# A nanobody against a Methylophaga DUF2384 protein

Our starting design was a nanobody that sat with CDR2 against a target helix, its framework against an aromatic patch, and CDR3 reaching toward both ends of the target chain. The target was a DUF2384 domain-containing protein from Methylophaga, possibly just one domain of it.

Target sequence: MSNPKIQQLQEDESYIKISQKYPHIAKKLIIFWGSEFCEPYLDSLFTETRSGTRRGFPPEDMQALLNIRLLHEELYELERKQDIWTYPH

Starting nanobody: QVQLVETGGGSVQAGDSLTLSCAASERISSFDIMGWYRQVPGKEREPVAALHLQDDVTNYADSVEGRFTISRDNAKNTMYLRMSSLKPEDTAVYYCAATRSSGYYGRFEYWGQGTQVTVSS

This is the structural model for those sequences.
Amino acid sequence: MSNPKIQQLQEDESYIKISQKYPHIAKKLIIFWGSEFCEPYLDSLFTETRSGTRRGFPPEDMQALLNIRLLHEELYELERKQDIWTYPH
Amino acid sequence: QVQLVETGGGSVQAGDSLTLSCAASERISSFDIMGWYRQVPGKEREPVAALHLQDDVTNYADSVEGRFTISRDNAKNTMYLRMSSLKPEDTAVYYCAATRSSGYYGRFEYWGQGTQVTVSS
């Protein structure tokens, strides 16, 4: 099903950069974009390992990932403001 | 009418394993994403695990990664959450959820009633 917020992501400069270097990350971003599962995934990319071994992206790539996270946070805030949400009864 | 029914909850000790099941009233292959959420009374629900049904790509909350595994059996119209190395912090009501519209809204269209998991120290 087509999703206009997916198109916005696919046109984003930071996403395009990530998709060219890290296709597996780009795939997960597309699949979970706008969902409550996207933020945990993005957070996992910034978190050090449990052993304390730091594994980072080059600084430019890390900035691109941060920009994508901010874009998702803006989308998520807009959706929360517009929604009346009720759980199944 | 789509119905999702969770089973498999219960009371266990820290370190134990449990497997939750989510049975659907129709073929789960008709959904785009299925997932598990959990909720502790007085707190908002939180995402636990998700499964993209067309290619089995998964996503896990940091707090459960390495301990929980989401899977499915299309023939039984059932999704599973295998929970190992359970901690008292995993105590919650677990809900399964499904949607036919992936990625855009961050909300699932269909929800189960929930099943209680209690982990004692």

Every structure and binding outcome here was computed, and none was measured. Numbering runs sequentially along each chain, without an antibody scheme.

The binder's I33, P47, A50, N59 and F108 gathered around the target's F32 and F37. Its H52, D55 and V57 lay along target K27, K28 and I31, while its Y37 and R45 made polar contacts with target E36.

## CDR2 and the flanks of CDR3

The first variant combined H52P and T58S, and the modeled complex suggested much looser binding than at the start. Binder H52 had packed on target I31, and the backbone of T58 had hydrogen-bonded to target K28. The variant found no reliable pose. Proline may have distorted CDR2, but we could not separate the changes.

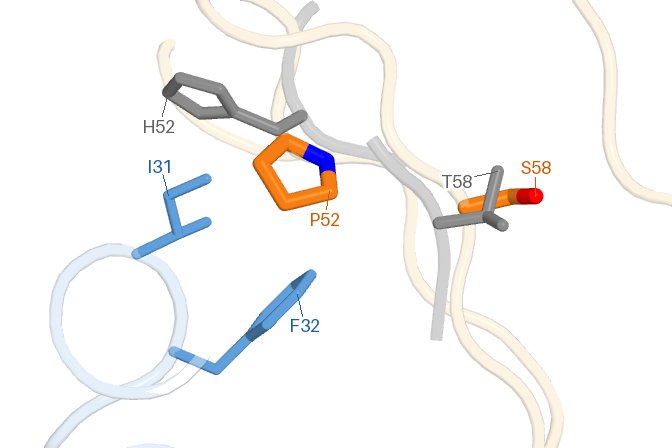
H52P and T58S laid onto the earlier pose near target I31 and F32, with old side chains gray, new ones orange and target residues blue. Dashes in these pictures mark polar contacts in a single prediction; the discussion ignores those that don't recur across predictions.

With T58L and R107Y, the predicted interaction suffered badly. Binder R107 had rested on target D83 and W85, forming a salt bridge with D83 that neutral tyrosine cannot make. The placement was too uncertain to show what either new side chain did.

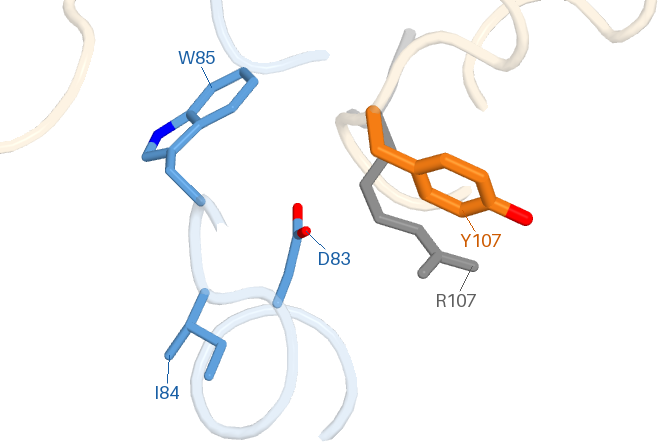
R107Y beside target D83, I84 and W85.

The I33L and Y104E variant was predicted to bind better, and it became the best design so far. Binder L33 packed on target F32 just as isoleucine had. In CDR3, Y104 had covered target N3, P4 and K5 and shared a backbone hydrogen bond with W33; E104 instead made a backbone hydrogen bond to K5. An acid plausibly suited that lysine's neighborhood, though either change could have helped.

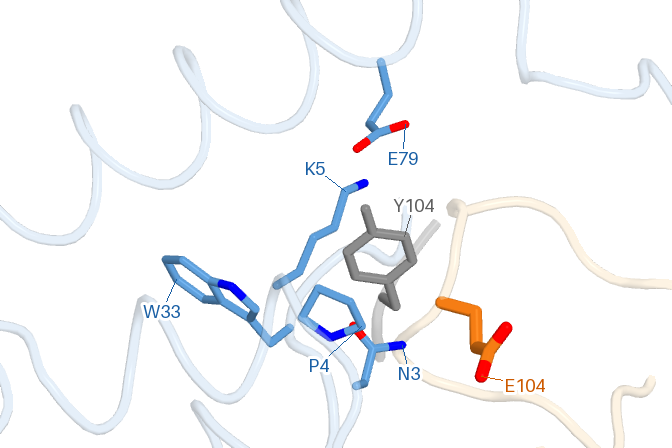
Y104E with target N3, P4, K5, W33 and E79.

Next came D55G with T58E, a far worse predicted binder than the best design so far. Glycine removed the acid that had paired with target K27, while glutamate replaced the threonine whose backbone had bonded to target K28. No convincing complex emerged, so the missing salt bridge was only one possible cause.

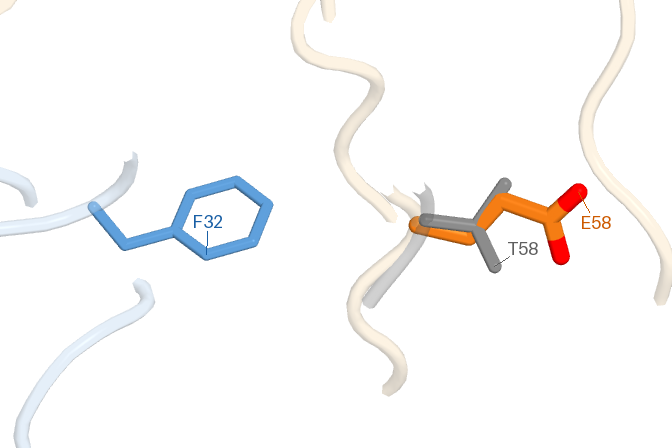
T58E near target F32.

For V57A with R107V, the estimated affinity was much lower. Binder V57 had packed on target K28 and I31, and R107 by now formed a salt bridge with target E36. Both side chains shrank and the charge disappeared, leaving a binder that could not be placed with confidence.

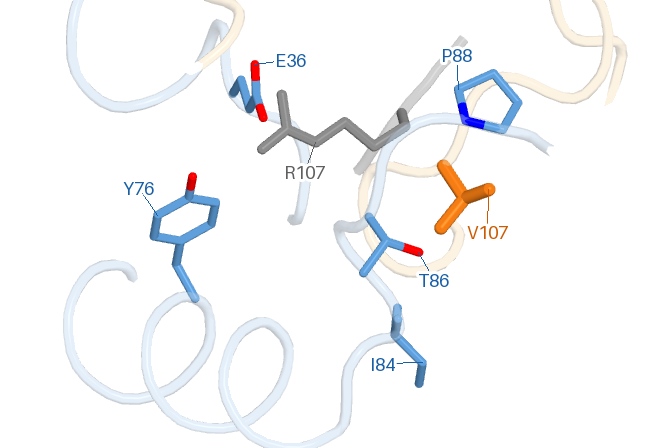
R107V among target E36, Y76, I84, T86 and P88.

With R107V and F108Y, the binder was expected to grip far worse, again without a dependable pose. Besides giving up the arginine's pairing with target E36, it added a hydroxyl to the ring that had packed on target F37. That polar group may have fitted poorly there, although R107V clouded the comparison.

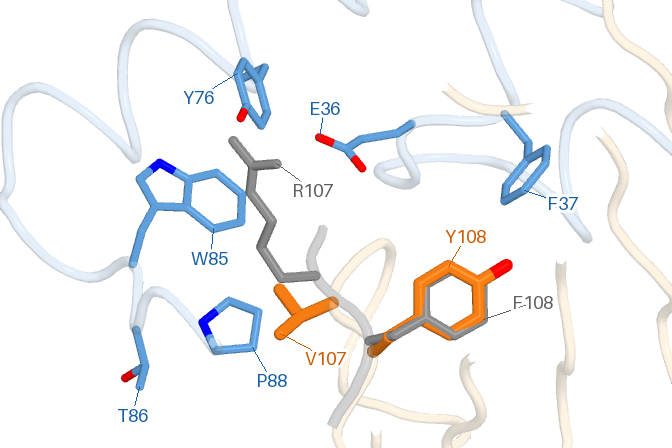
R107V and F108Y laid onto the earlier pose, with target E36, F37, Y76, W85, T86 and P88.

## CDR3 and the aromatic patch

Modeling suggested that G35P with Y105L loosened binding. Binder position 35, in CDR1, had made no consistent contact, and proline now touched target F37. L105 packed on target Y76 and E79, where tyrosine had met E79 and W85. Elsewhere, binder F108 lost target F37, and R107 lost its salt bridge to target E36. Proline may have gained its contact at the phenylalanine's expense.

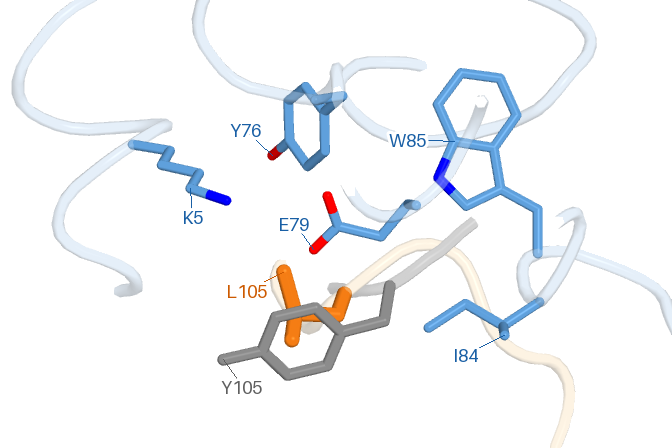
Y105L with target K5, Y76, E79, I84 and W85.

G106P left the predicted interaction essentially unaffected, and we did not carry it forward. The binder's glycine had only brushed target G34 and S35, and proline made no lasting contact. The salt bridge from binder R107 to target E36 also vanished, suggesting that this pairing was dispensable.

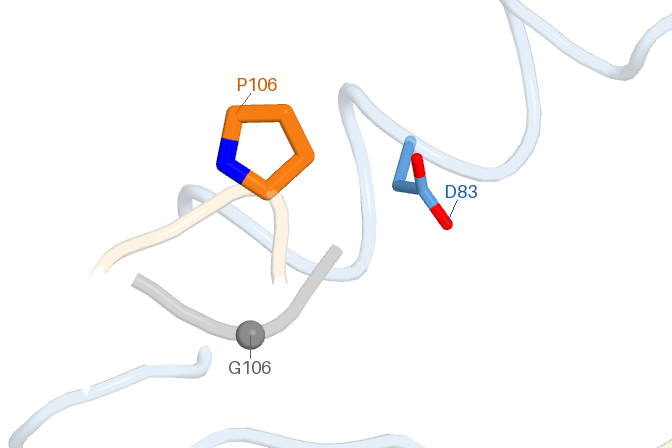
G106P near target D83, with the old binder laid onto the new pose.

## The CDR2 strand and the CDR3 loop

The N59L and Y105D variant bound better in the prediction and became the best design so far. Binder N59 had packed on target F32 and Y41 and hydrogen-bonded to the backbone of F37. Leucine gave up that bond but packed on all three aromatics, a natural setting for a hydrophobic side chain. D105 traded packing on target E79 and W85 for a backbone hydrogen bond to R80. The gain, which belonged to the pair, came despite losing the bonds from binder T58 to target K28 and binder R107 to target E36.

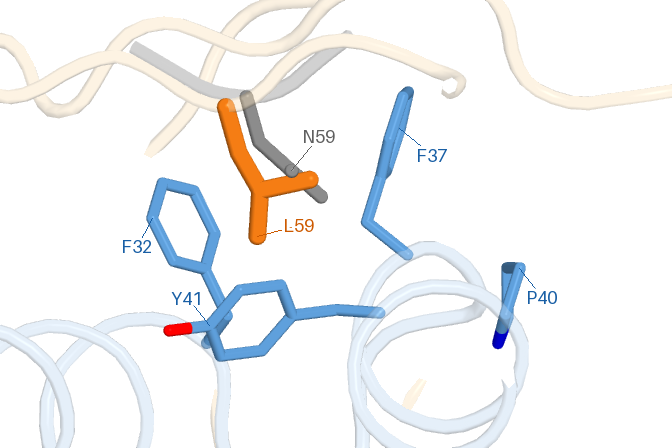
N59L among target F32, F37, P40 and Y41.

Restoring two original residues, L59N and E104Y, gave a worse predicted binder. N59 regained its bond to the backbone of target F37, but kept packing only on F32. Y104 rested on target N3, where glutamate had grazed N3, K5 and Y76. Binder T58 recovered its bond to target K28, and binder D62 touched target S44. The result fitted the idea that covering the aromatics mattered more than those hydrogen bonds, though position 104 had changed too.

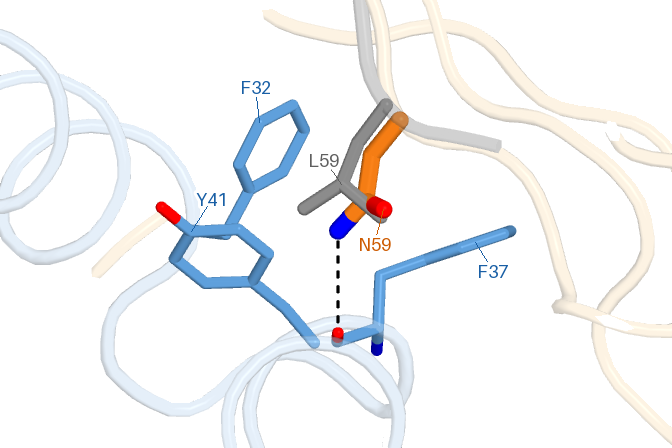
L59N beside target F32, F37 and Y41.

For V57A alone, the estimated affinity was far below that of the best design so far. The binder's valine had packed on target K27, K28 and I31, whereas alanine touched only F32. Lysines offer long hydrocarbon stems, and alanine was probably too small to fill the space between these and the isoleucine.

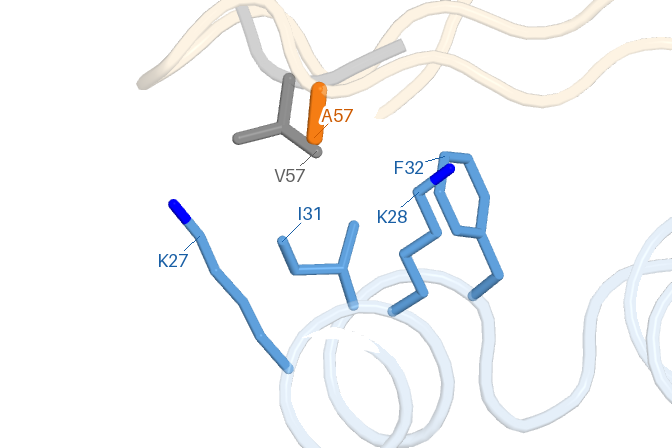
V57A with target K27, K28, I31 and F32.

With E104Y and R107W, the modeled grip was worse. Y104 again exchanged glutamate's light contacts for packing on target N3. Binder R107 had formed a salt bridge with target D83, albeit close to the like-charged R80; tryptophan packed on target S35 instead. Two aromatics apparently served this loop less well than two charges.

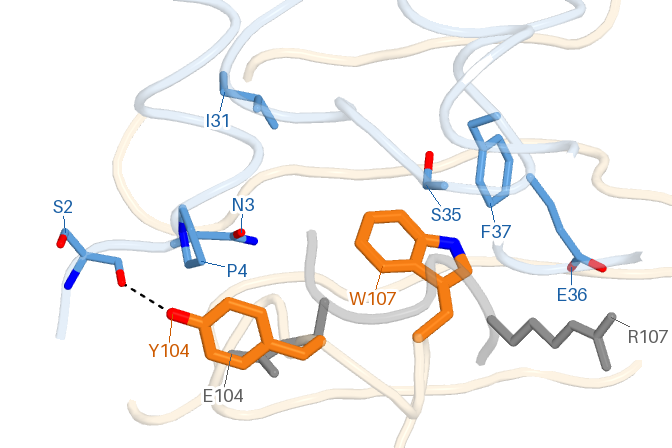
R107W and E104Y with target S2, N3, P4, I31, S35, E36 and F37.

The modeled complex suggested that T58W loosened binding greatly. The binder's threonine had hardly touched target K28 and F32, and W58 actually made a backbone hydrogen bond to K28, so the contacts did not explain the loss. Since serine, leucine and glutamate had also appeared in poor variants, threonine may have helped shape the binder's own strand.

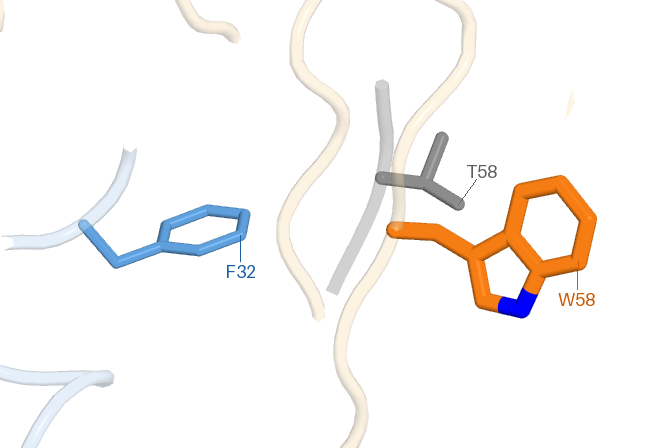
T58W near target F32.

## The target's loop and neighboring aromatics

With S102V, the predicted interaction benefited, and this became the best design so far. The binder's serine had only skimmed target N3, while valine packed on target G34 and S35. Around it, binder E104 gained a salt bridge with target K5, and G106 a backbone hydrogen bond with target E36. Binder G103 lost its bonds to target N3 and Y76, and R107 its bridge to target D83. A small branched side chain seemed to have reseated CDR3 against the target's loop.

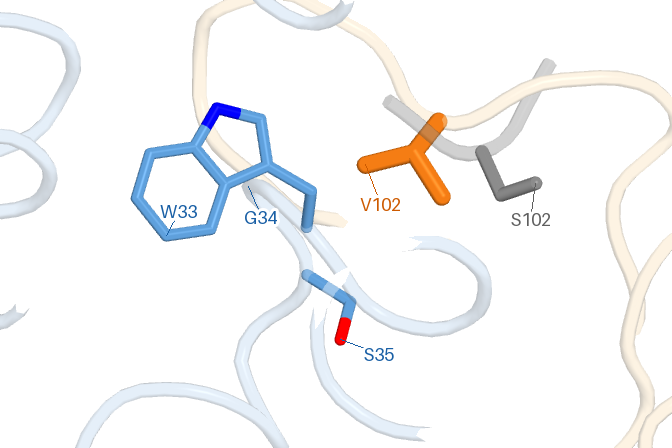
S102V beside target W33, G34 and S35.

The E104M and R107N variant was predicted to bind much worse. Methionine lost glutamate's packing and salt bridge with target K5, and merely grazed N3 and Y76. Binder R107 had only a faint contact with target E36, and asparagine had no steady one. Binder V102 slipped off target S35, while G103 regained its bond to target Y76. Losing the lysine's partner was a plausible cause, though not an isolated one.

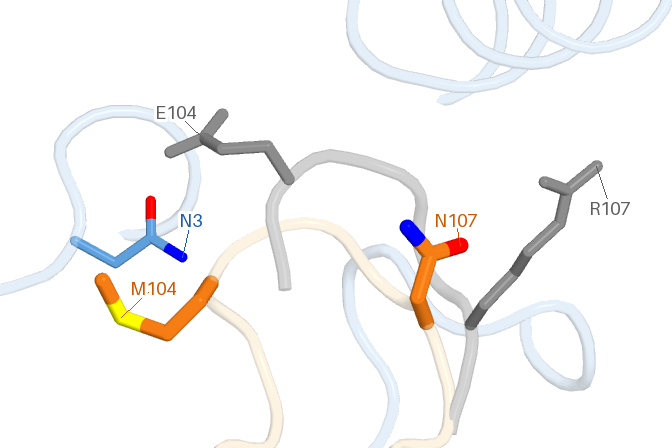
E104M and R107N near target N3, with the old binder laid onto the new pose.

For A50T with L59R, the prediction was a far worse binder with no trustworthy pose. Binder A50 had fitted against target F32 and F37, and L59 against those rings plus K28 and Y41. Threonine may have crowded the patch, and arginine would have brought a positive charge into nonpolar surroundings beside a lysine.

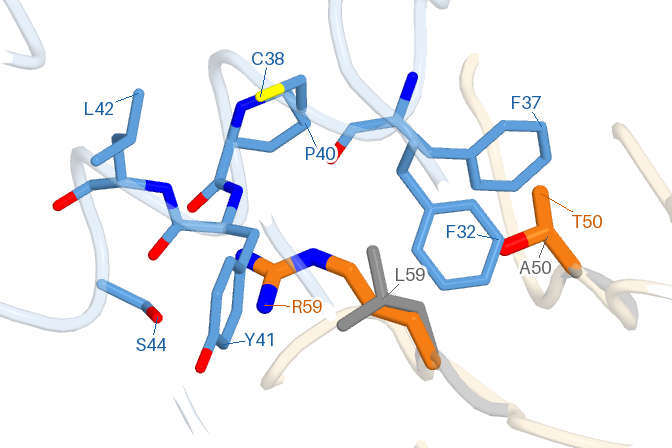
L59R and A50T laid onto the earlier pose, with target F32, F37, C38, P40, Y41, L42 and S44.

## The whole interface

The best design overall carried I33L, N59L, S102V, Y104E and Y105D. It was predicted to bind far better than the start, with moderate confidence in its interface.

Final nanobody: QVQLVETGGGSVQAGDSLTLSCAASERISSFDLMGWYRQVPGKEREPVAALHLQDDVTLYADSVEGRFTISRDNAKNTMYLRMSSLKPEDTAVYYCAATRSVGEDGRFEYWGQGTQVTVSS

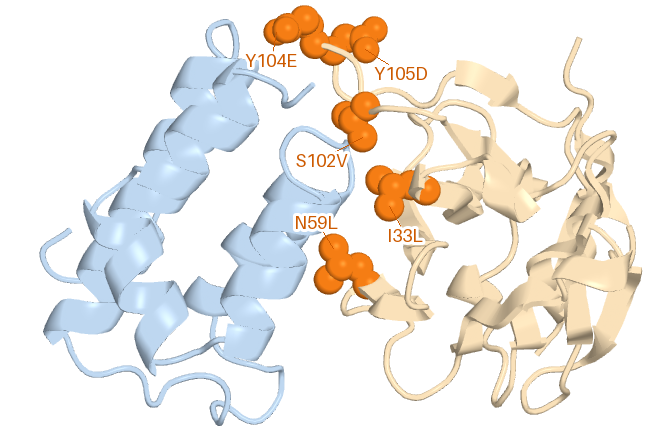
The final complex, with the target pale blue, the binder pale orange and the side chains that differ from the start as orange spheres.

So what did this target want? The predictions favored nonpolar cover for its F32, F37 and Y41, supplied by the binder's L33, P47, small A50, L59 and F108. They favored valine at binder position 57 against the K27 to I31 stretch, and valine at 102 against target G34 and S35; these two positions had single changes to support them.

Around that core, the favored design paired binder D55 with target K27, E104 with target K5, R45 with target E36 and D62 with target R54. It also kept binder H52 on target I31 and binder Y37 hydrogen-bonded to target E36.

The predictions argued against shrinking V57 or putting tryptophan at 58, and more tentatively against other replacements of T58, proline at 35 or 52, polar additions at the aromatic patch, and removing the acids at 55 and 104. Binder R107 had no constant partner, yet every paired change that replaced it fared worse, so keeping it was the cautious choice.